The starting design is a 63-residue helical minibinder that rests its first three helices against a calcium-binding protein from Burkholderiaceae. All structures here are computed models, and all effects on binding are predicted from them rather than measured.

Target sequence: MATSAVDAKREHRITMEIVVDTYTAEECATAWYCYLEDQLAFPFKARVRQAMTASPLHIGESVTVIALAHDQLCRHAIFVVVRHGTREIVVPLAQLVPVASNRNTREAVADWHYWHDHGYSF

Starting design: QSSIKEKLKELIEIFESGGISIEILKNTYEGKSLESFVAFLKEFIDDEDVEELAEAFFNYLNQ

Co-folded model of the target and the binder:
Amino acid sequence: MATSAVDAKREHRITMEIVVDTYTAEECATAWYCYLEDQLAFPFKARVRQAMTASPLHIGESVTVIALAHDQLCRHAIFVVVRHGTREIVVPLAQLVPVASNRNTREAVADWHYWHDHGYSF
Amino acid sequence: QSSIKEKLKELIEIFESGGISIEILKNTYEGKSLESFVAFLKEFIDDEDVEELAEAFFNYLNQ
């Protein structure tokens, strides 16, 4: 099956830079957390790209992403605290698409989307 | 053998220490189904009692 040049570059970054030298689920989760913590510039605006049972948000809603949940809470997926209206809530990062211009944030979230959308886990 | 109440107390402490306050959880799940909360909690724990624990936690959030 053909993979786009963007997909090939993203898969290479994931395997050779993000999760390189990880051997357990916990190591993989920590590697992702550290990468995202380093690359994401908080706060950033985002739009909901998909509905998820583990989230109250609907497609097309807008939020401001404030912070990653602490590493200990991101053992199976990456969660973020977001502002939705006047309230803070917690939702999966995979659900969100940045609308900010910061390239590092957009690319890091796209890397996480790739991992999540291809059914990888840790 | 830990009771559901003891496990719930520990779980609340883990969320709080991880930056997800009870207020954030209340905001997230206000007016939402137990099923939605079970799906969420399964992302954090691998416990045979996860559904019972989720129900206890959900009830705690809504009191």
């Amino acid at each position: 099956m053909a993979t786009s040049a963007v997909d090939a570059k993203r898969e290479h970054r994931i395997t050779m830079e993000i999760v390189v030298d990880t051997y357990t689920a916990e190591e993989c989760a920590t590697a992702w957390y550290c990468y995202l913590e380093d690359q994401l510039a908080f706060p950033f605006k985002a739009r909901v790209r998909q509905a998820m049972t583990a989230s109250p948000l609907h497609i097309g809603e807008s939020v401001t992403v404030i912070a990653l949940a602490h590493d200990q809470l991101c053992r199976h997926a990456i969660f973020v605290v977001v502002r939705h209206g006047t309230r803070e809530i917690v939702v999966p990062l995979a659900q969100l698409v940045p609308v900010a211009s910061n390239r590092n944030t957009r690319e890091a979230v796209a890397d996480w989307h790739y991992w999540h959308d291809h059914g990888y886990s840790f | 053998q830990s009771s559901i109440k003891e496990k719930l107390k520990e779980l609340i402490e883990i969320f709080e220490s991880g930056g997800i306050s009870i207020e954030i959880l209340k905001n997230t799940y206000e007016g939402k189904s137990l099923e939605s909360f079970v799906a969420f909690l399964k992302e954090f724990i691998d416990d045979e009692d996860v559904e019972e624990l989720a129900e206890a936690f959900f009830n705690y959030l809504n009191q």

In binder helix 1, I14 and F15 lie against target L73, and G18 makes a backbone-to-backbone hydrogen bond with target H70. Binder I20, I24 and T28, from the following loop and helix 2, surround target V90. Helix 3 sets F40, E43 and F44 against target F79.

Trial 1 makes E30Y, and per the model, binding moves sharply downward from the start. In its loop, binder E30 forms a salt bridge with target R87, which a neutral tyrosine cannot replace. Losing that charge pair is a plausible cause, but the variant has no reliable placement on the target, so its contacts are unknown.

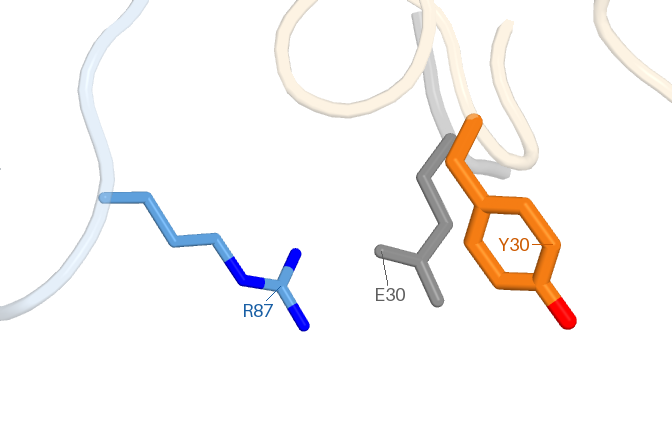
E30Y beside target R87, with the old side chain in gray, the new one in orange and the target in blue. In every panel, a dashed line is a polar contact in that particular model; the text follows the consensus of the predictions, so the two can differ.

In trial 2, the I14L variant is predicted to bind more strongly than the running best. Leucine keeps the contact with target L73 and also reaches Q72, which gains a hydrogen bond from binder S17. Binder A39 loses touch with target A54. Moving the side-chain branch away from the backbone may seat helix 1 better. I14L is carried forward.

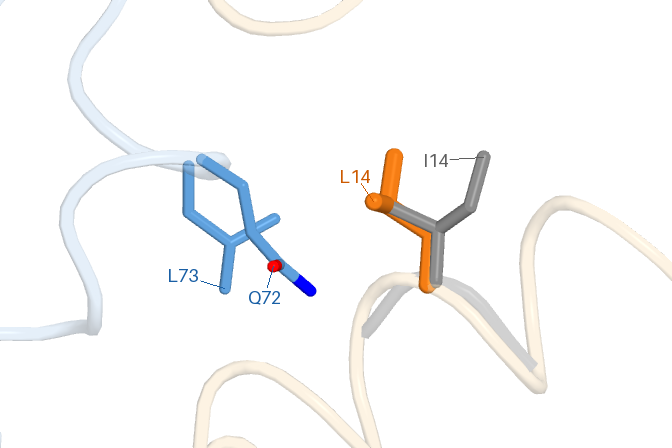
I14L with target Q72 and L73.

Trial 3 combines I24R and K32V, producing much looser predicted binding. Binder I24 normally nestles against target V81, E88, I89 and V90, while K32 leans on target P56. The variant cannot be placed with confidence. A charge on that largely nonpolar strand surface is a likely problem, though the two mutations are not separated.

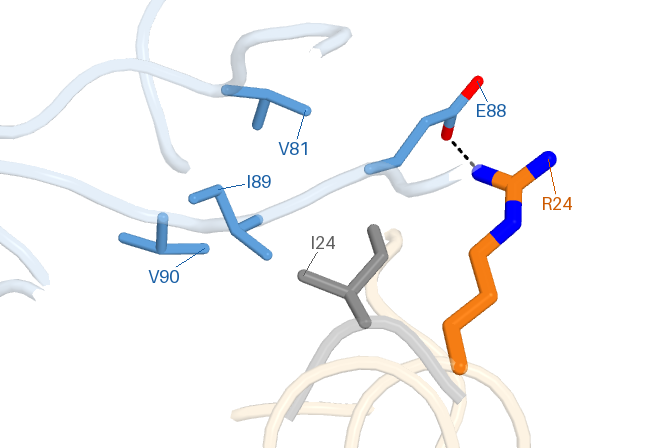
I24R with target V81, E88, I89 and V90.

Carrying S17N in trial 4, the modelled complex appears about as stable as the running best. Asparagine gives up the serine's hydrogen bond to target Q72 and only grazes H70 and Q72, while binder A39 regains target A54. Either that bond is worth little or the changes offset each other. S17 stays.

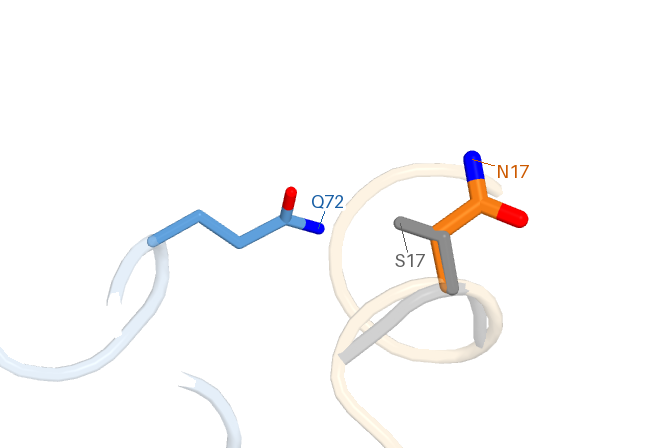
S17N with target Q72.

With G19F and N27W in trial 5, the predicted complex seems far more loosely bound. In the running best, binder G19 just brushes target V81, and N27 lies along target R87 while hydrogen bonding to the E88 backbone. No dependable arrangement emerges for the variant. The loop may need glycine's flexibility or small size, but this trial alone cannot assign blame.

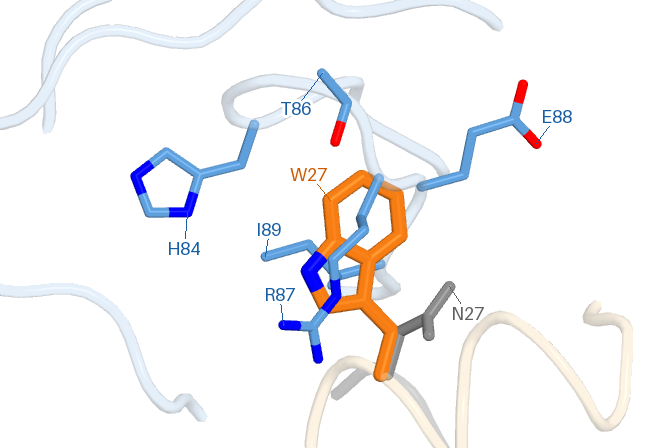
N27W, with the variant laid onto the earlier design's pose, near target H84, T86, R87, E88 and I89.

Trial 6 pairs I24Y with F40K, and computed binding drops steeply. Binder I24 covers the target's strands, and F40 touches target A54, F79 and V90. The variant's position is uncertain. Tyrosine could crowd the strands and lysine could bury a charge, and either might account for the loss.

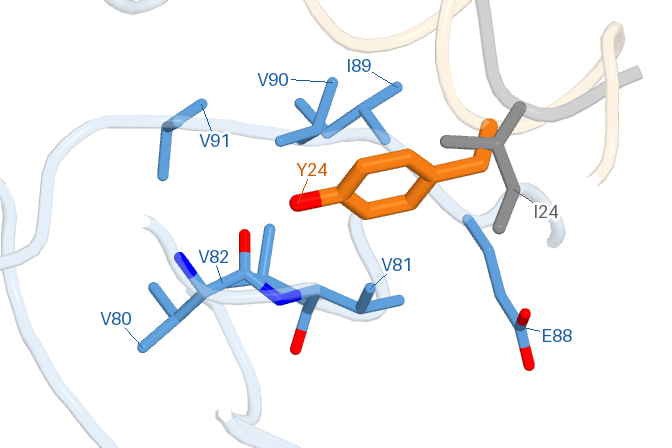
I24Y, with the variant overlaid on the earlier design's pose, near target V81, E88, I89 and V90.

In trial 7, the I20R variant is predicted to bind far more weakly than the running best. Binder I20 sits among target A69, L73 and V90, all nonpolar. The model finds no convincing fit for the variant, probably because this patch offers a long, charged side chain neither room nor a partner.

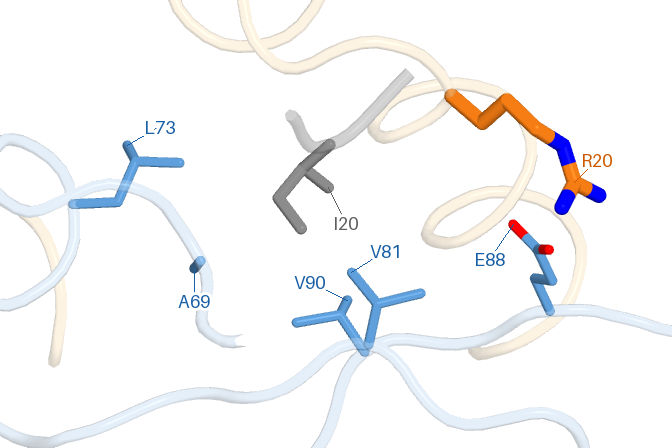
I20R, with the variant superimposed on the earlier design's pose, among target A69, L73, V81, E88 and V90.

Trial 8 introduces F15Q and S36N, which together produce much looser modelled binding. Binder F15 normally rests on target L73, and S36 hydrogen bonds to the target backbone at T53. The new contacts cannot be read reliably. Reduced hydrophobic cover, altered hydrogen-bond geometry or both could be responsible.

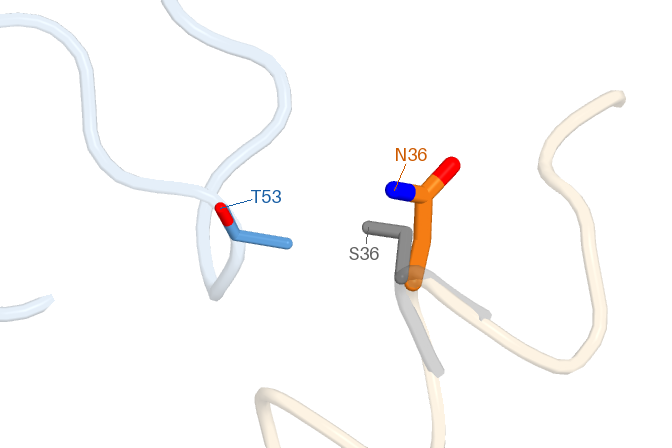
S36N with target T53.

Carrying I24N in trial 9, the computed complex appears far less stable than the running best. The isoleucine's contacts with target V81, E88, I89 and V90 give way to no well-defined interface. Asparagine is similar in size but polar, so this single mutation suggests that position 24 needs hydrophobic character.

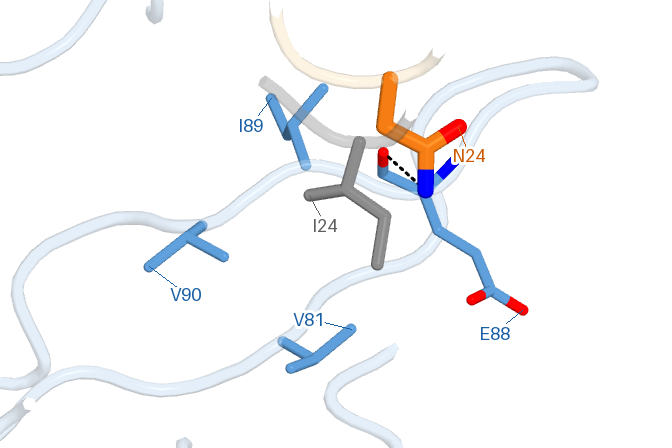
I24N with target V81, E88, I89 and V90.

With F44I in trial 10, the predicted complex seems more tightly bound. Isoleucine touches target L73 and F79, just as phenylalanine does. Elsewhere, the binder's L14 backbone gains a hydrogen bond to target Q72, and binder D46 gains one to target H76. The smaller side chain may let its neighbours settle closer. F44I joins I14L in the running best.

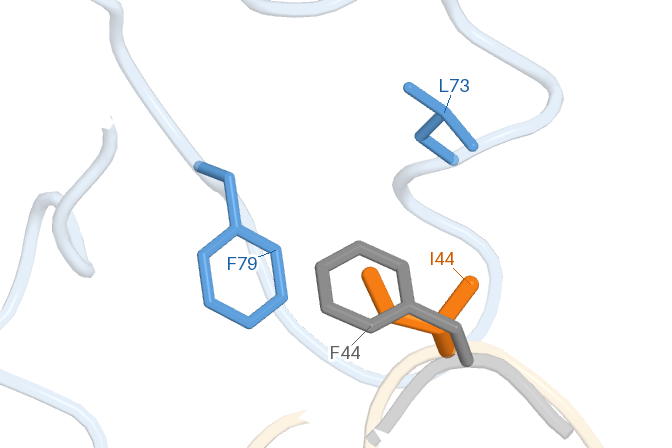
F44I with target L73 and F79.

Trial 11 makes A39E, and per the model, binding moves neither clearly up nor down. Alanine touches target T53, whereas glutamate finds no lasting partner. Binder K32 gains a hydrogen bond to the target's S55 backbone, binder S36 trades its bond to T53 for simple contact, and binder F40 leaves target A54. This edge seems able to rearrange at little cost. A39 stays.

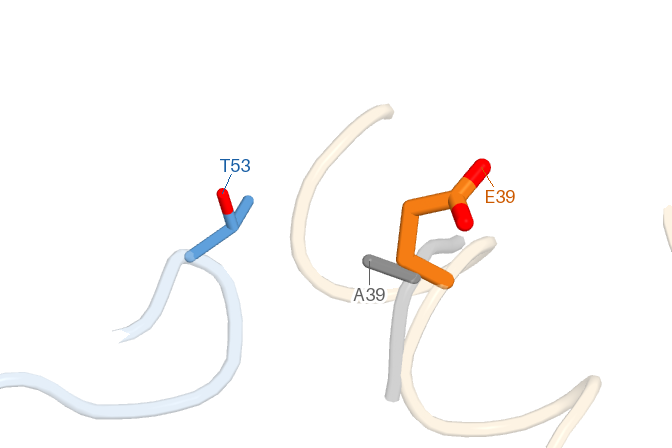
A39E with target T53.

In trial 12, the variant with G18Q and S36H is predicted to bind much more weakly than the running best. Binder Q18 touches target H70, Q72 and L73 and bonds to the Q72 backbone, but glycine's backbone bond with H70 disappears. Binder L14 and S17 also lose their hold on Q72. Binder H36 touches target T53 without serine's hydrogen bond. The added bulk seems a poor exchange for these close polar contacts, though neither mutation is tested alone.

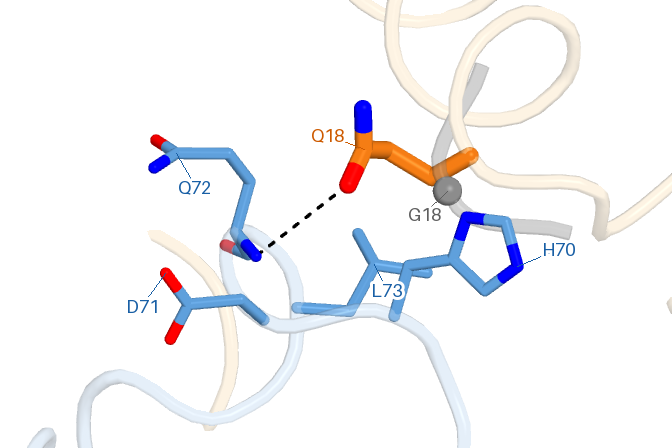
G18Q with target H70, D71, Q72 and L73.

I20D, in trial 13, produces far looser predicted binding. Aspartate holds none of the isoleucine's contacts with target A69, L73 and V90. Binder L14 also loses target L73 and its backbone bond to Q72, and binder G18 loses its bond with target H70, although binder A39 regains target A54. Together with I20R, this suggests that the patch rejects charge of either sign.

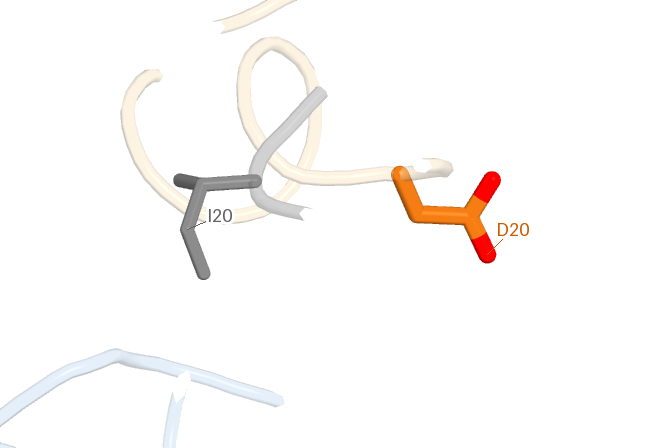
I20D, with the old binder laid onto the new pose and no target residue close enough to draw.

Carrying S17N and E52K in trial 14, the modelled complex appears about as stable as the running best. Binder position 17 keeps its backbone hydrogen bond to target H70 and again loses the bond to Q72, which therefore looks dispensable. Position 52, on binder helix 4, has no persistent target contact with either charge. Neither mutation is kept.

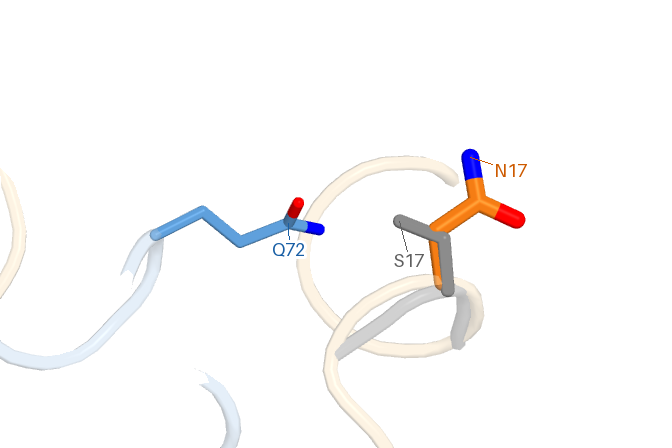
S17N with target Q72.

With I20V and E43L in trial 15, the predicted complex seems more tightly bound. Valine keeps target L73 and V90 while giving up A69, and leucine takes over the glutamate's contact with target F79. Binder A39 regains target A54, and binder D46 loses its bond to target H76. Leucine plausibly suits the aromatic ring better than a charged side chain does, while valine keeps position 20 nonpolar, but the credit belongs to the pair. Both are carried forward.

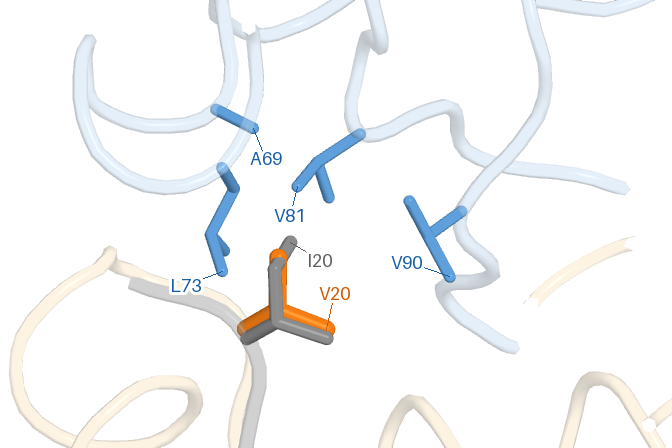
I20V with target A69, L73, V81 and V90.

Trial 16 combines N27W and A39H, and computed binding stays roughly level. Tryptophan keeps the contact with target R87 but not the bond to the E88 backbone, and histidine keeps target T53 but not A54. Binder D46 now touches and hydrogen bonds to target H76. Meanwhile, binder Y29 and S36 lose their bonds to the target backbone, and binder F40 leaves target V90. Neither mutation is kept. The tolerance of N27W here points toward G19F as the trouble in trial 5, although the surrounding sequence differs.

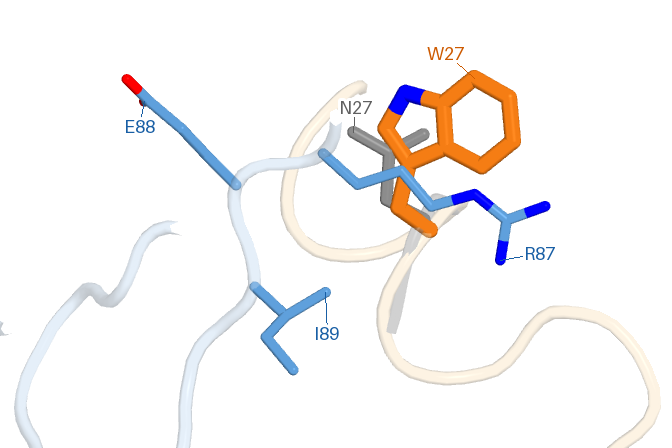
N27W with target R87, E88 and I89.

The best design overall comes from trial 15. It carries I14L, I20V, E43L and F44I, and is predicted to bind far better than the start, with a confidently modelled interface.

Final design: QSSIKEKLKELIELFESGGVSIEILKNTYEGKSLESFVAFLKLIIDDEDVEELAEAFFNYLNQ

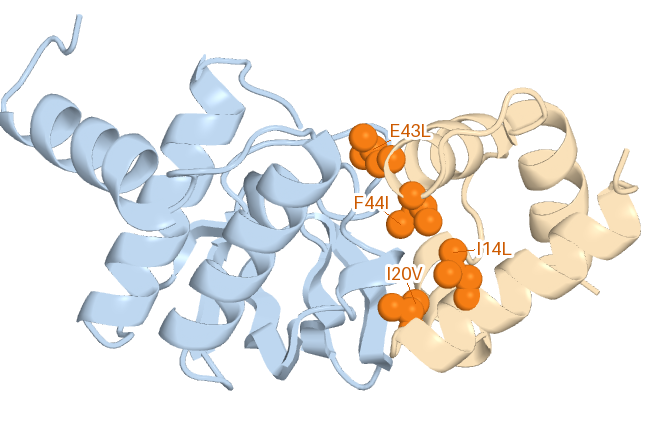
The whole final complex, with the target in pale blue, the binder in pale orange and the side chains that differ from the start as orange spheres.

The predictions favor a binder that covers target L73, F79, V81 and V90 with hydrophobic side chains of moderate size. On the binder, that means leucine at 14, valine or isoleucine at 20, isoleucine at 24 and 44, and probably leucine at 43. Binder F15 and F40 are best retained, though each is changed only in a pair. Binder T28 also sits in this core but is untested.

Around the core, the predictions favor keeping binder E30 opposite target R87. On weaker evidence from paired mutations, they also favor glycine at binder positions 18 and 19 and serine at 36. Binder positions 17, 27, 39 and 52 accept the substitutions tried, without predicted gain. The clearest things to avoid are a charge at 20, a polar side chain at 24, and giving up the salt bridge at 30.